# Mutating a minibinder against a DUF1330 domain-containing protein

The binder covered a patch of a DUF1330 domain-containing protein made up of a helix, neighbouring strands and their loops. This surface mixed aromatic and other nonpolar side chains with charges of both signs.

Target sequence: MPAYVVLTREHTHDAQEMQRYSEKAKAAREGHDPQPLAFYGDFEVLEGSAMEGAVILRFPNMAAARAWYESPAYQEARKHRFLGADYRVFMVEGLEEA

Starting minibinder, 94 residues: SRKERKRAAQRELREDIQAMVEAGATSELIAEYINEYAEVLLRNGASDAEASDMREIGAMMLFEFEKATGRKPEEPSPAGKELVAAFIERVRAR

Folding the sequences together gives this model.
Amino acid sequence: MPAYVVLTREHTHDAQEMQRYSEKAKAAREGHDPQPLAFYGDFEVLEGSAMEGAVILRFPNMAAARAWYESPAYQEARKHRFLGADYRVFMVEGLEEA
Amino acid sequence: SRKERKRAAQRELREDIQAMVEAGATSELIAEYINEYAEVLLRNGASDAEASDMREIGAMMLFEFEKATGRKPEEPSPAGKELVAAFIERVRAR
């Protein structure tokens, strides 16, 4: 079953820390295979709190998504994301694929 | 419109990154271009959120091109160095 990691950015407050995050997050993708299904495209909030953008990544399964998120390289990148912006991040198992 | 300008900026970014990967630039040099692109957007009135989006989009484009082509040199080619420098100068002139 595929896995989806959803990231919504609610507020950016330090662009330089987000720059550091983007560089380190790119490096942290090595050895993993995230498929961007949506990546800061145009959006509309239909209900709930405002946000600034969203990302949806597909992984082969939940274990692969967790391996990426918990990897030392991504955890290092994440420190800068915490300093640079407020996000909500979760992963969810998808439906069985043919 | 603003949506049309955003799409045009993303198309330029994609085309430039593709050219730099194909010319043999390193990830590090292309990251410098991406960051300069975002800095110029900020100087010309973009929000922090818009600049952050552009950095993230550029980094993902670079990852995808490197994966698709298998081109991720540890040392830059002379052509790659020259192309990155030319694209940075073009962006700075805005």

The binder's third helix made most of the starting contacts, with additions from its first two helices and a loop. All structures and binding effects here were computed, not measured, and may be mistaken. Each design was made from the best one so far, called the template, and compared with it.

## Design 1: p.Ala59Glu

With p.Ala59Glu in this binder, predicted binding to the target went down. Binder Ala59, in the third helix, had rested against target Lys26. Glutamate kept that contact and added a salt bridge, but binder Asn35 lost target Gln19 and Glu23, and binder Asp48 lost target Ala15. Those losses may have outweighed the new charge pair, and alanine stayed.

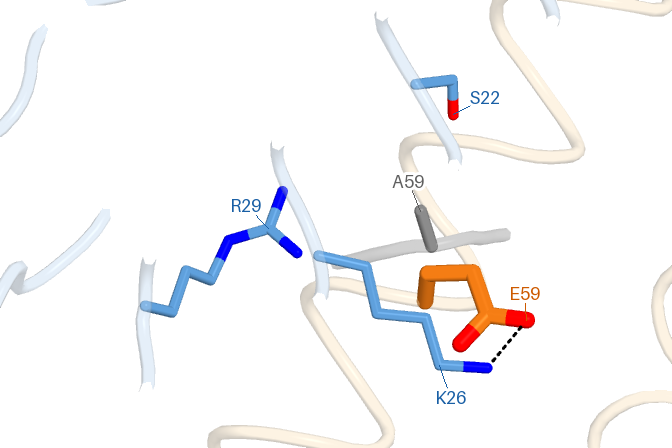
Close-up of p.Ala59Glu, with the old side chain gray, the new one orange and target Ser22, Lys26 and Arg29 blue. The close-ups each come from a single predicted structure, whose polar contacts are dashed; the description keeps to bonds found in a majority of the models.

## Design 2: p.Asn35Tyr

Variant p.Asn35Tyr was logged as likely looser than the template. Binder Asn35, in the second helix, had touched target Gln19 and hydrogen-bonded to target Glu23. Tyrosine kept only the Gln19 contact. Binder Arg55 gained a hydrogen bond to the backbone of target Ala15, while binder Phe63 left target Lys26. The ring perhaps suited this polar spot less than a small amide, and it was dropped.

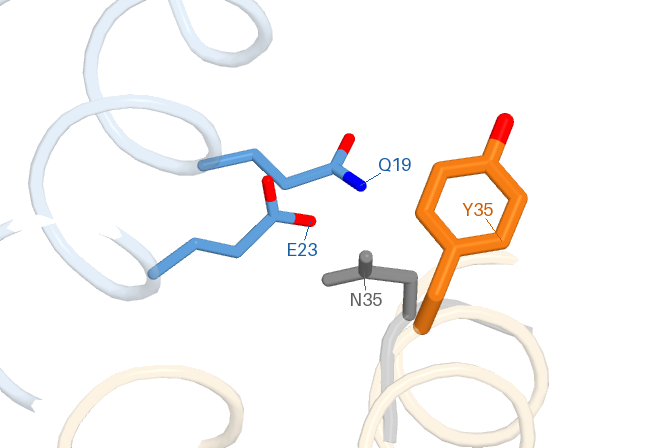
Mutation p.Asn35Tyr beside target Gln19 and Glu23.

## Design 3: p.Glu56Tyr

The prediction was that p.Glu56Tyr weakened binding greatly. Binder Glu56, in the third helix, had nestled among target Tyr21, Ser22, Phe39 and Tyr40. Such aromatic surroundings might seem to invite another ring, but the mutant could not be placed reliably on the target, leaving no new contacts to interpret. Glutamate stayed.

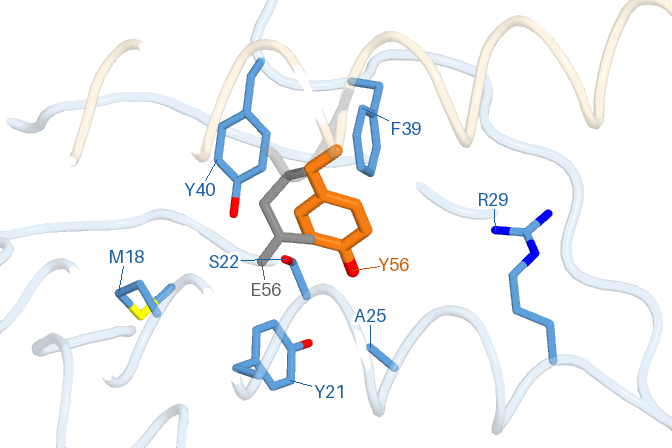
Mutation p.Glu56Tyr among target Tyr21, Ser22, Phe39 and Tyr40.

## Design 4: p.Glu56Trp

When p.Glu56Trp was made, modelled binding fell sharply. Tryptophan likewise gave no dependable arrangement of the complex and was discarded. Together, the two results suggested that the space by target Tyr21 and Tyr40 could not take a bulky ring, needed the carboxylate, or both.

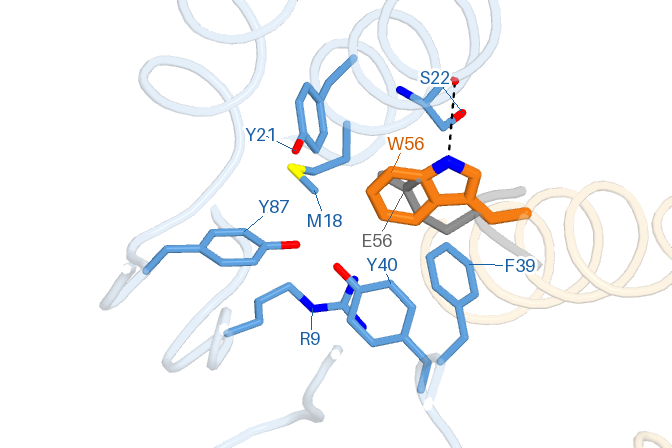
Mutation p.Glu56Trp with target Arg9, Tyr21, Phe39, Tyr40 and Tyr87.

## Design 5: p.Met60Val

The entry for p.Met60Val read as likely far looser than the template. Binder Met60, a helical turn further along, had lain against target Arg29, Pro36 and Phe39. With valine, the binder's placement became uncertain. A short, beta-branched side chain probably lacked methionine's flexible reach, and may also have been less comfortable in a helix. Methionine was retained.

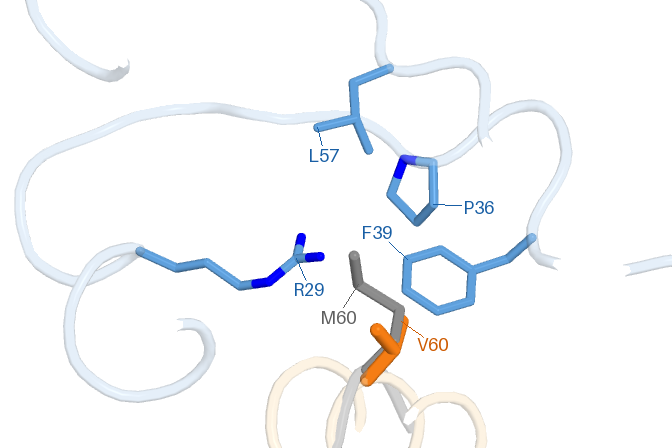
Mutation p.Met60Val facing target Arg29, Pro36, Phe39 and Leu57.

## Design 6: p.Asp53Gln

Mutation p.Asp53Gln was expected to strengthen binding, and this design became the template. Binder Asp53, in the third helix, had formed a salt bridge with target Arg9 and leaned on target Tyr40. Glutamine stayed against Tyr40 and traded the bridge for a hydrogen bond to the backbone of target Glu52.

Target Arg9 found other partners, hydrogen-bonding to binder Ser52 and pairing with binder Glu56, which also gained a hydrogen bond to target Tyr40. The longer, neutral amide seemed to allow a better polar network across the whole patch.

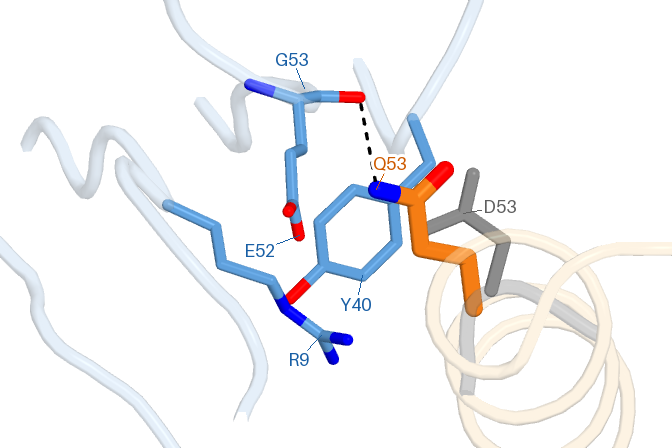
Mutation p.Asp53Gln near target Arg9, Tyr40, Glu52 and Gly53.

## Design 7: p.Asp48Trp

With p.Asp48Trp in place, computed binding went down. Binder Asp48, early in the third helix, had touched target Ala15, and tryptophan reached target His13 as well. The contacts did not explain the decline, although aspartate often stabilizes the beginning of a helix. The template was unchanged.

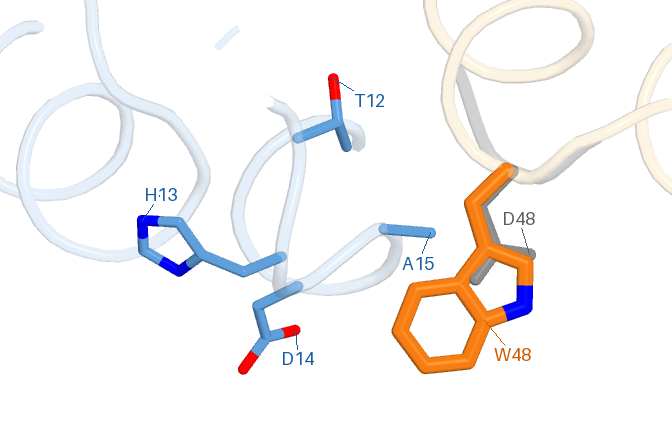
Mutation p.Asp48Trp alongside target Thr12, His13, Asp14 and Ala15.

## Design 8: p.Lys3Ala

Variant p.Lys3Ala was logged as likely on par with the template. Binder Lys3, in the first helix, had lain against target Asp42, which alanine hardly reached. The contact appeared dispensable, perhaps because the salt bridges to that aspartate came from binder Lys6 and Arg7. The mutation was not carried forward.

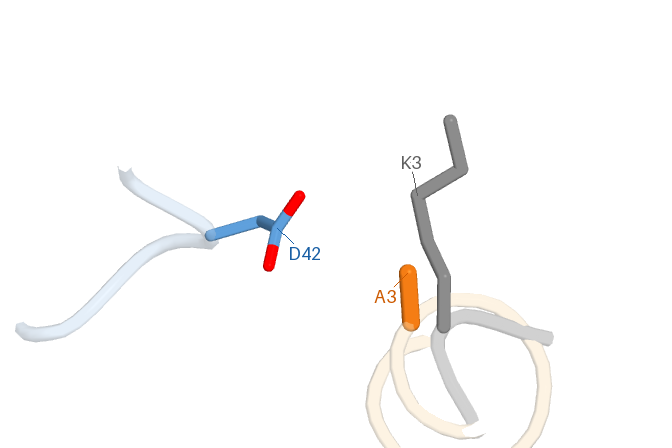
Mutation p.Lys3Ala next to target Asp42.

## Design 9: p.Lys72Ile

The prediction was that p.Lys72Ile weakened binding. Binder Lys72, in a loop, had formed a salt bridge with target Glu30 while sitting near the positive charge of target Lys26. Isoleucine removed both attraction and repulsion and made no lasting contact of its own. The bridge was apparently worth more than the repulsion cost, and lysine stayed.

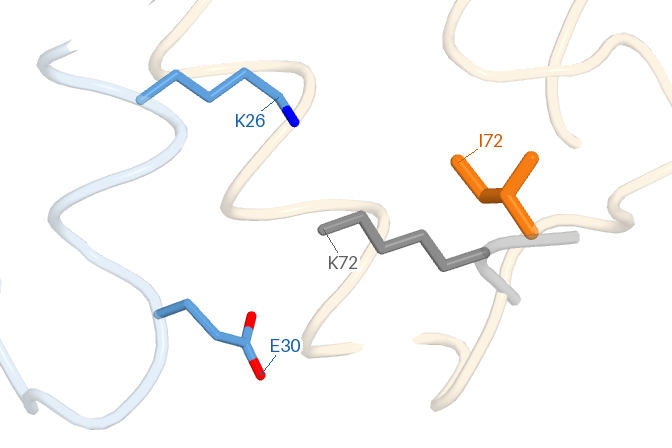
Mutation p.Lys72Ile with target Lys26 and Glu30.

## Design 10: p.Ala59Tyr

When p.Ala59Tyr was made, predicted binding went up, and the mutation joined Gln53 in the template. Where binder Ala59 had met only target Lys26, tyrosine spread across target Ser22, Glu23 and Lys26. Binder Ser52 gained contact with target Met18, and binder Arg55 exchanged a backbone hydrogen bond to target Ser22 for packing against it. A broad, neutral ring probably covered this stretch of target helix better than either alanine or the charged glutamate tried earlier.

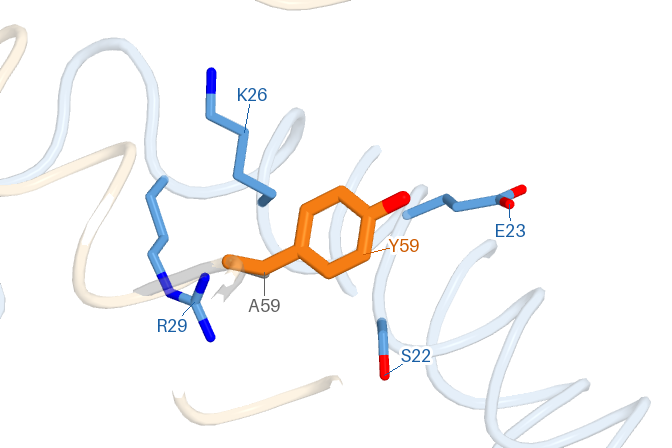
Mutation p.Ala59Tyr beside target Ser22, Glu23, Lys26 and Arg29.

## Design 11: p.Asn35Arg

The entry for p.Asn35Arg read as likely looser than the template. Arginine replaced the hydrogen bond to target Glu23 with a salt bridge but left target Gln19. Binder Tyr59 gained a hydrogen bond to target Glu23, and binder Phe63 shifted from target Lys26 to Pro34. Binder Ser52 and Arg55 lost their packing with target Met18 and Ser22, respectively. As with tyrosine here, a larger side chain seemed to disturb packing elsewhere, and asparagine stayed.

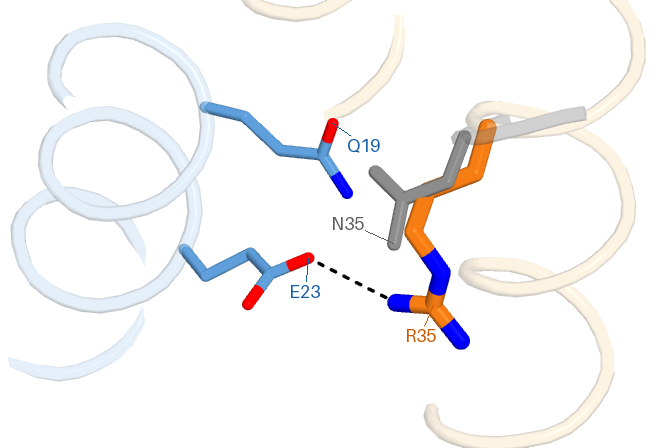
Mutation p.Asn35Arg facing target Gln19 and Glu23.

## Design 12: p.Ala49Glu

Mutation p.Ala49Glu was expected to weaken binding. Binder Ala49, in the third helix, had sat against target Glu52. Glutamate preserved the contact but brought two negative charges close together, making repulsion the likely cause. Alanine was kept.

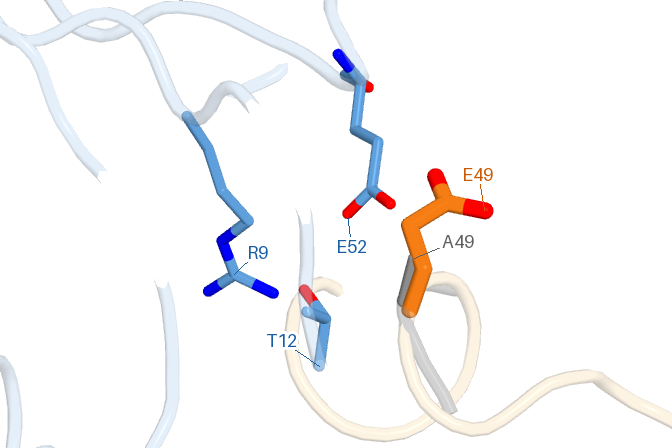
Mutation p.Ala49Glu near target Arg9, Thr12 and Glu52.

## Design 13: p.Gln53Asp

With p.Gln53Asp in this binder, modelled binding dropped steeply. Aspartate recovered its salt bridge with target Arg9 and still touched target Tyr40, but the hydrogen bond to the backbone of target Glu52 disappeared. Binder Ala49 also lost target Glu52, and binder Ser52 lost target Arg9 and Met18. New contacts from binder Glu56 to target Ser22 and Arg29 evidently did not compensate. Glutamine stayed, having now been preferred both with and without binder Tyr59.

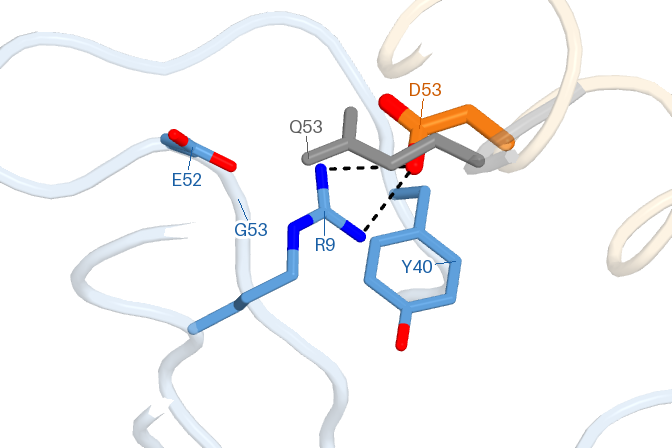
Mutation p.Gln53Asp with target Arg9, Tyr40, Glu52 and Gly53.

## Design 14: p.Arg55Thr

Variant p.Arg55Thr was logged as likely tighter than the template, and replaced it. Binder Arg55, in the third helix, had touched target Gln19 and Ser22, whereas threonine touched only Gln19. Binder Ser52 now met target Ala15 and binder Glu56 met target Ser22, though binder Asn35 lost its hydrogen bond to target Glu23. The shorter side chain may have let its neighbours settle more closely against the target helix.

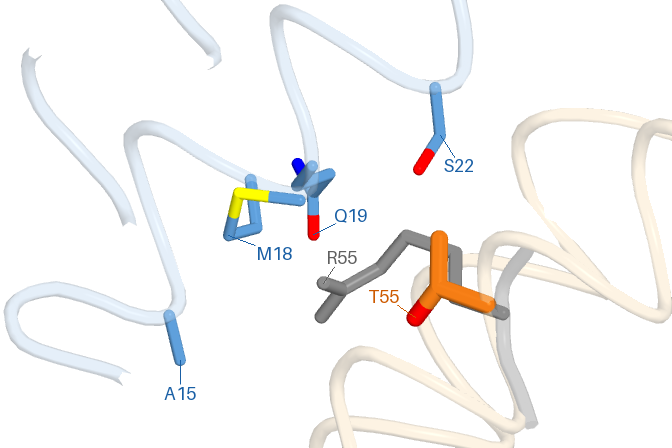
Mutation p.Arg55Thr alongside target Ala15, Met18, Gln19 and Ser22.

## Design 15: p.Ser27Glu

The prediction was that p.Ser27Glu left binding about unchanged. Binder Ser27, in the second helix, had only grazed target Lys26. Glutamate formed a salt bridge with it, and binder Asn35 regained its hydrogen bond to target Glu23. The cost of stripping water from the charges may have cancelled the benefit. The mutation was not adopted.

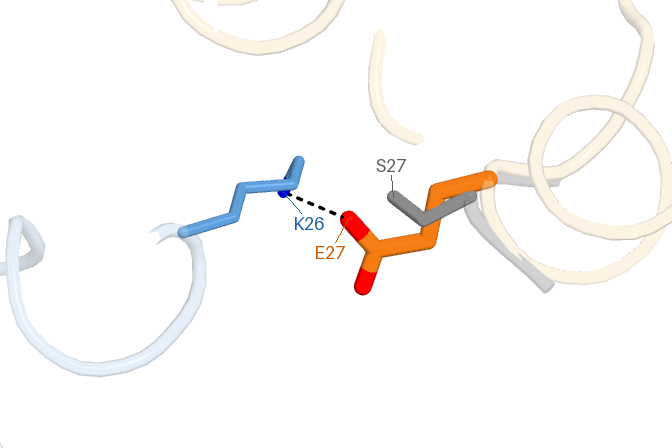
Mutation p.Ser27Glu next to target Lys26.

## Design 16: p.Glu39Gln

When p.Glu39Gln was made, computed binding stayed roughly level. Binder Glu39, in the second helix, had hydrogen-bonded to target Gln16. Glutamine merely brushed target Gln16 and Gln19, and binder Glu56 lost contact with target Ser22. These interactions seemed to contribute little, and the template stood.

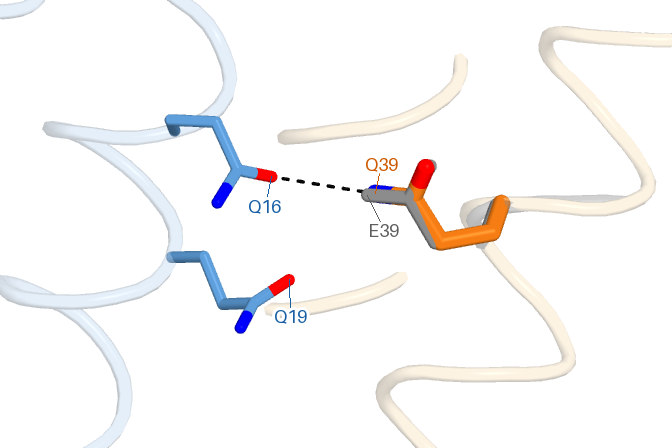
Mutation p.Glu39Gln beside target Gln16 and Gln19.

## Design 17: p.Phe63Trp

The entry for p.Phe63Trp read as likely on par with the template. In the binder's third helix, either ring lay against target Lys26 and Arg29. Tryptophan gained no new partner, while binder Met60 lost target Arg29 and binder Lys72 lost its bridge to target Glu30. The contacts did not explain why these losses carried no clear cost. Phenylalanine stayed.

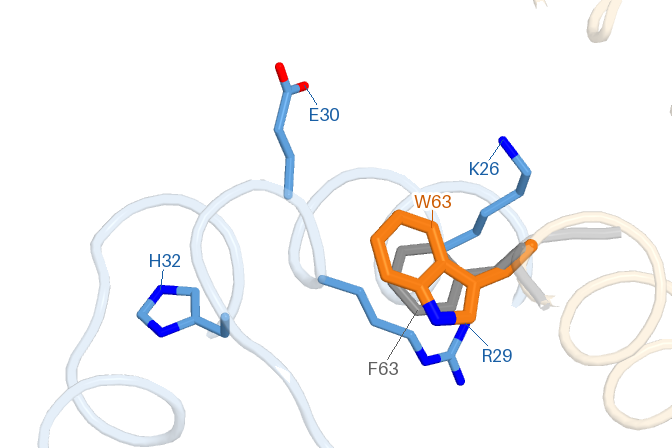
Mutation p.Phe63Trp with target Lys26, Arg29, Glu30 and His32.

## The final design: p.Asp53Gln + p.Arg55Thr + p.Ala59Tyr

The best overall was design 14, carrying p.Asp53Gln + p.Arg55Thr + p.Ala59Tyr. It was predicted to bind far better than the starting binder, and its interface was modelled with confidence.

Final sequence: SRKERKRAAQRELREDIQAMVEAGATSELIAEYINEYAEVLLRNGASDAEASQMTEIGYMMLFEFEKATGRKPEEPSPAGKELVAAFIERVRAR

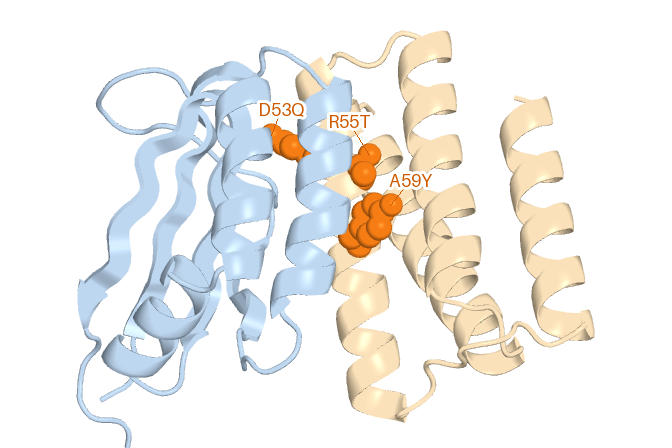
The whole final complex, with the target pale blue, the binder pale orange and the side chains of p.Asp53Gln + p.Arg55Thr + p.Ala59Tyr as orange spheres.

## What this target wanted from a binder

The predictions favored an interface carried by the binder's third helix. Binder Glu56 sat among target Tyr21, Phe39 and Tyr40, pairing with target Arg9 and hydrogen-bonding to target Tyr40 and Tyr87, while the long, flexible binder Met60 reached target Pro36 and Phe39. Around them, the preferred binder residues were a neutral glutamine at 53 to reach the backbone of target Glu52, a compact threonine at 55, and a tyrosine at 59 lying along the target helix. Either phenylalanine or tryptophan served at 63.

Toward the edges, the predictions favored keeping binder Asn35, Asp48 and Ala49, along with Lys72 opposite target Glu30. Binder positions 3, 27 and 39 tolerated the one mutation tried at each.

The changes most worth avoiding in the binder were large rings at 56, valine at 60 and a return to aspartate at 53. Larger side chains at 35, tryptophan at 48, glutamate at 49 or 59, and isoleucine at 72 were also disfavored. A salt bridge from the mutated residue did not by itself improve predicted binding, and each of the gains came with new contacts at neighbouring binder positions.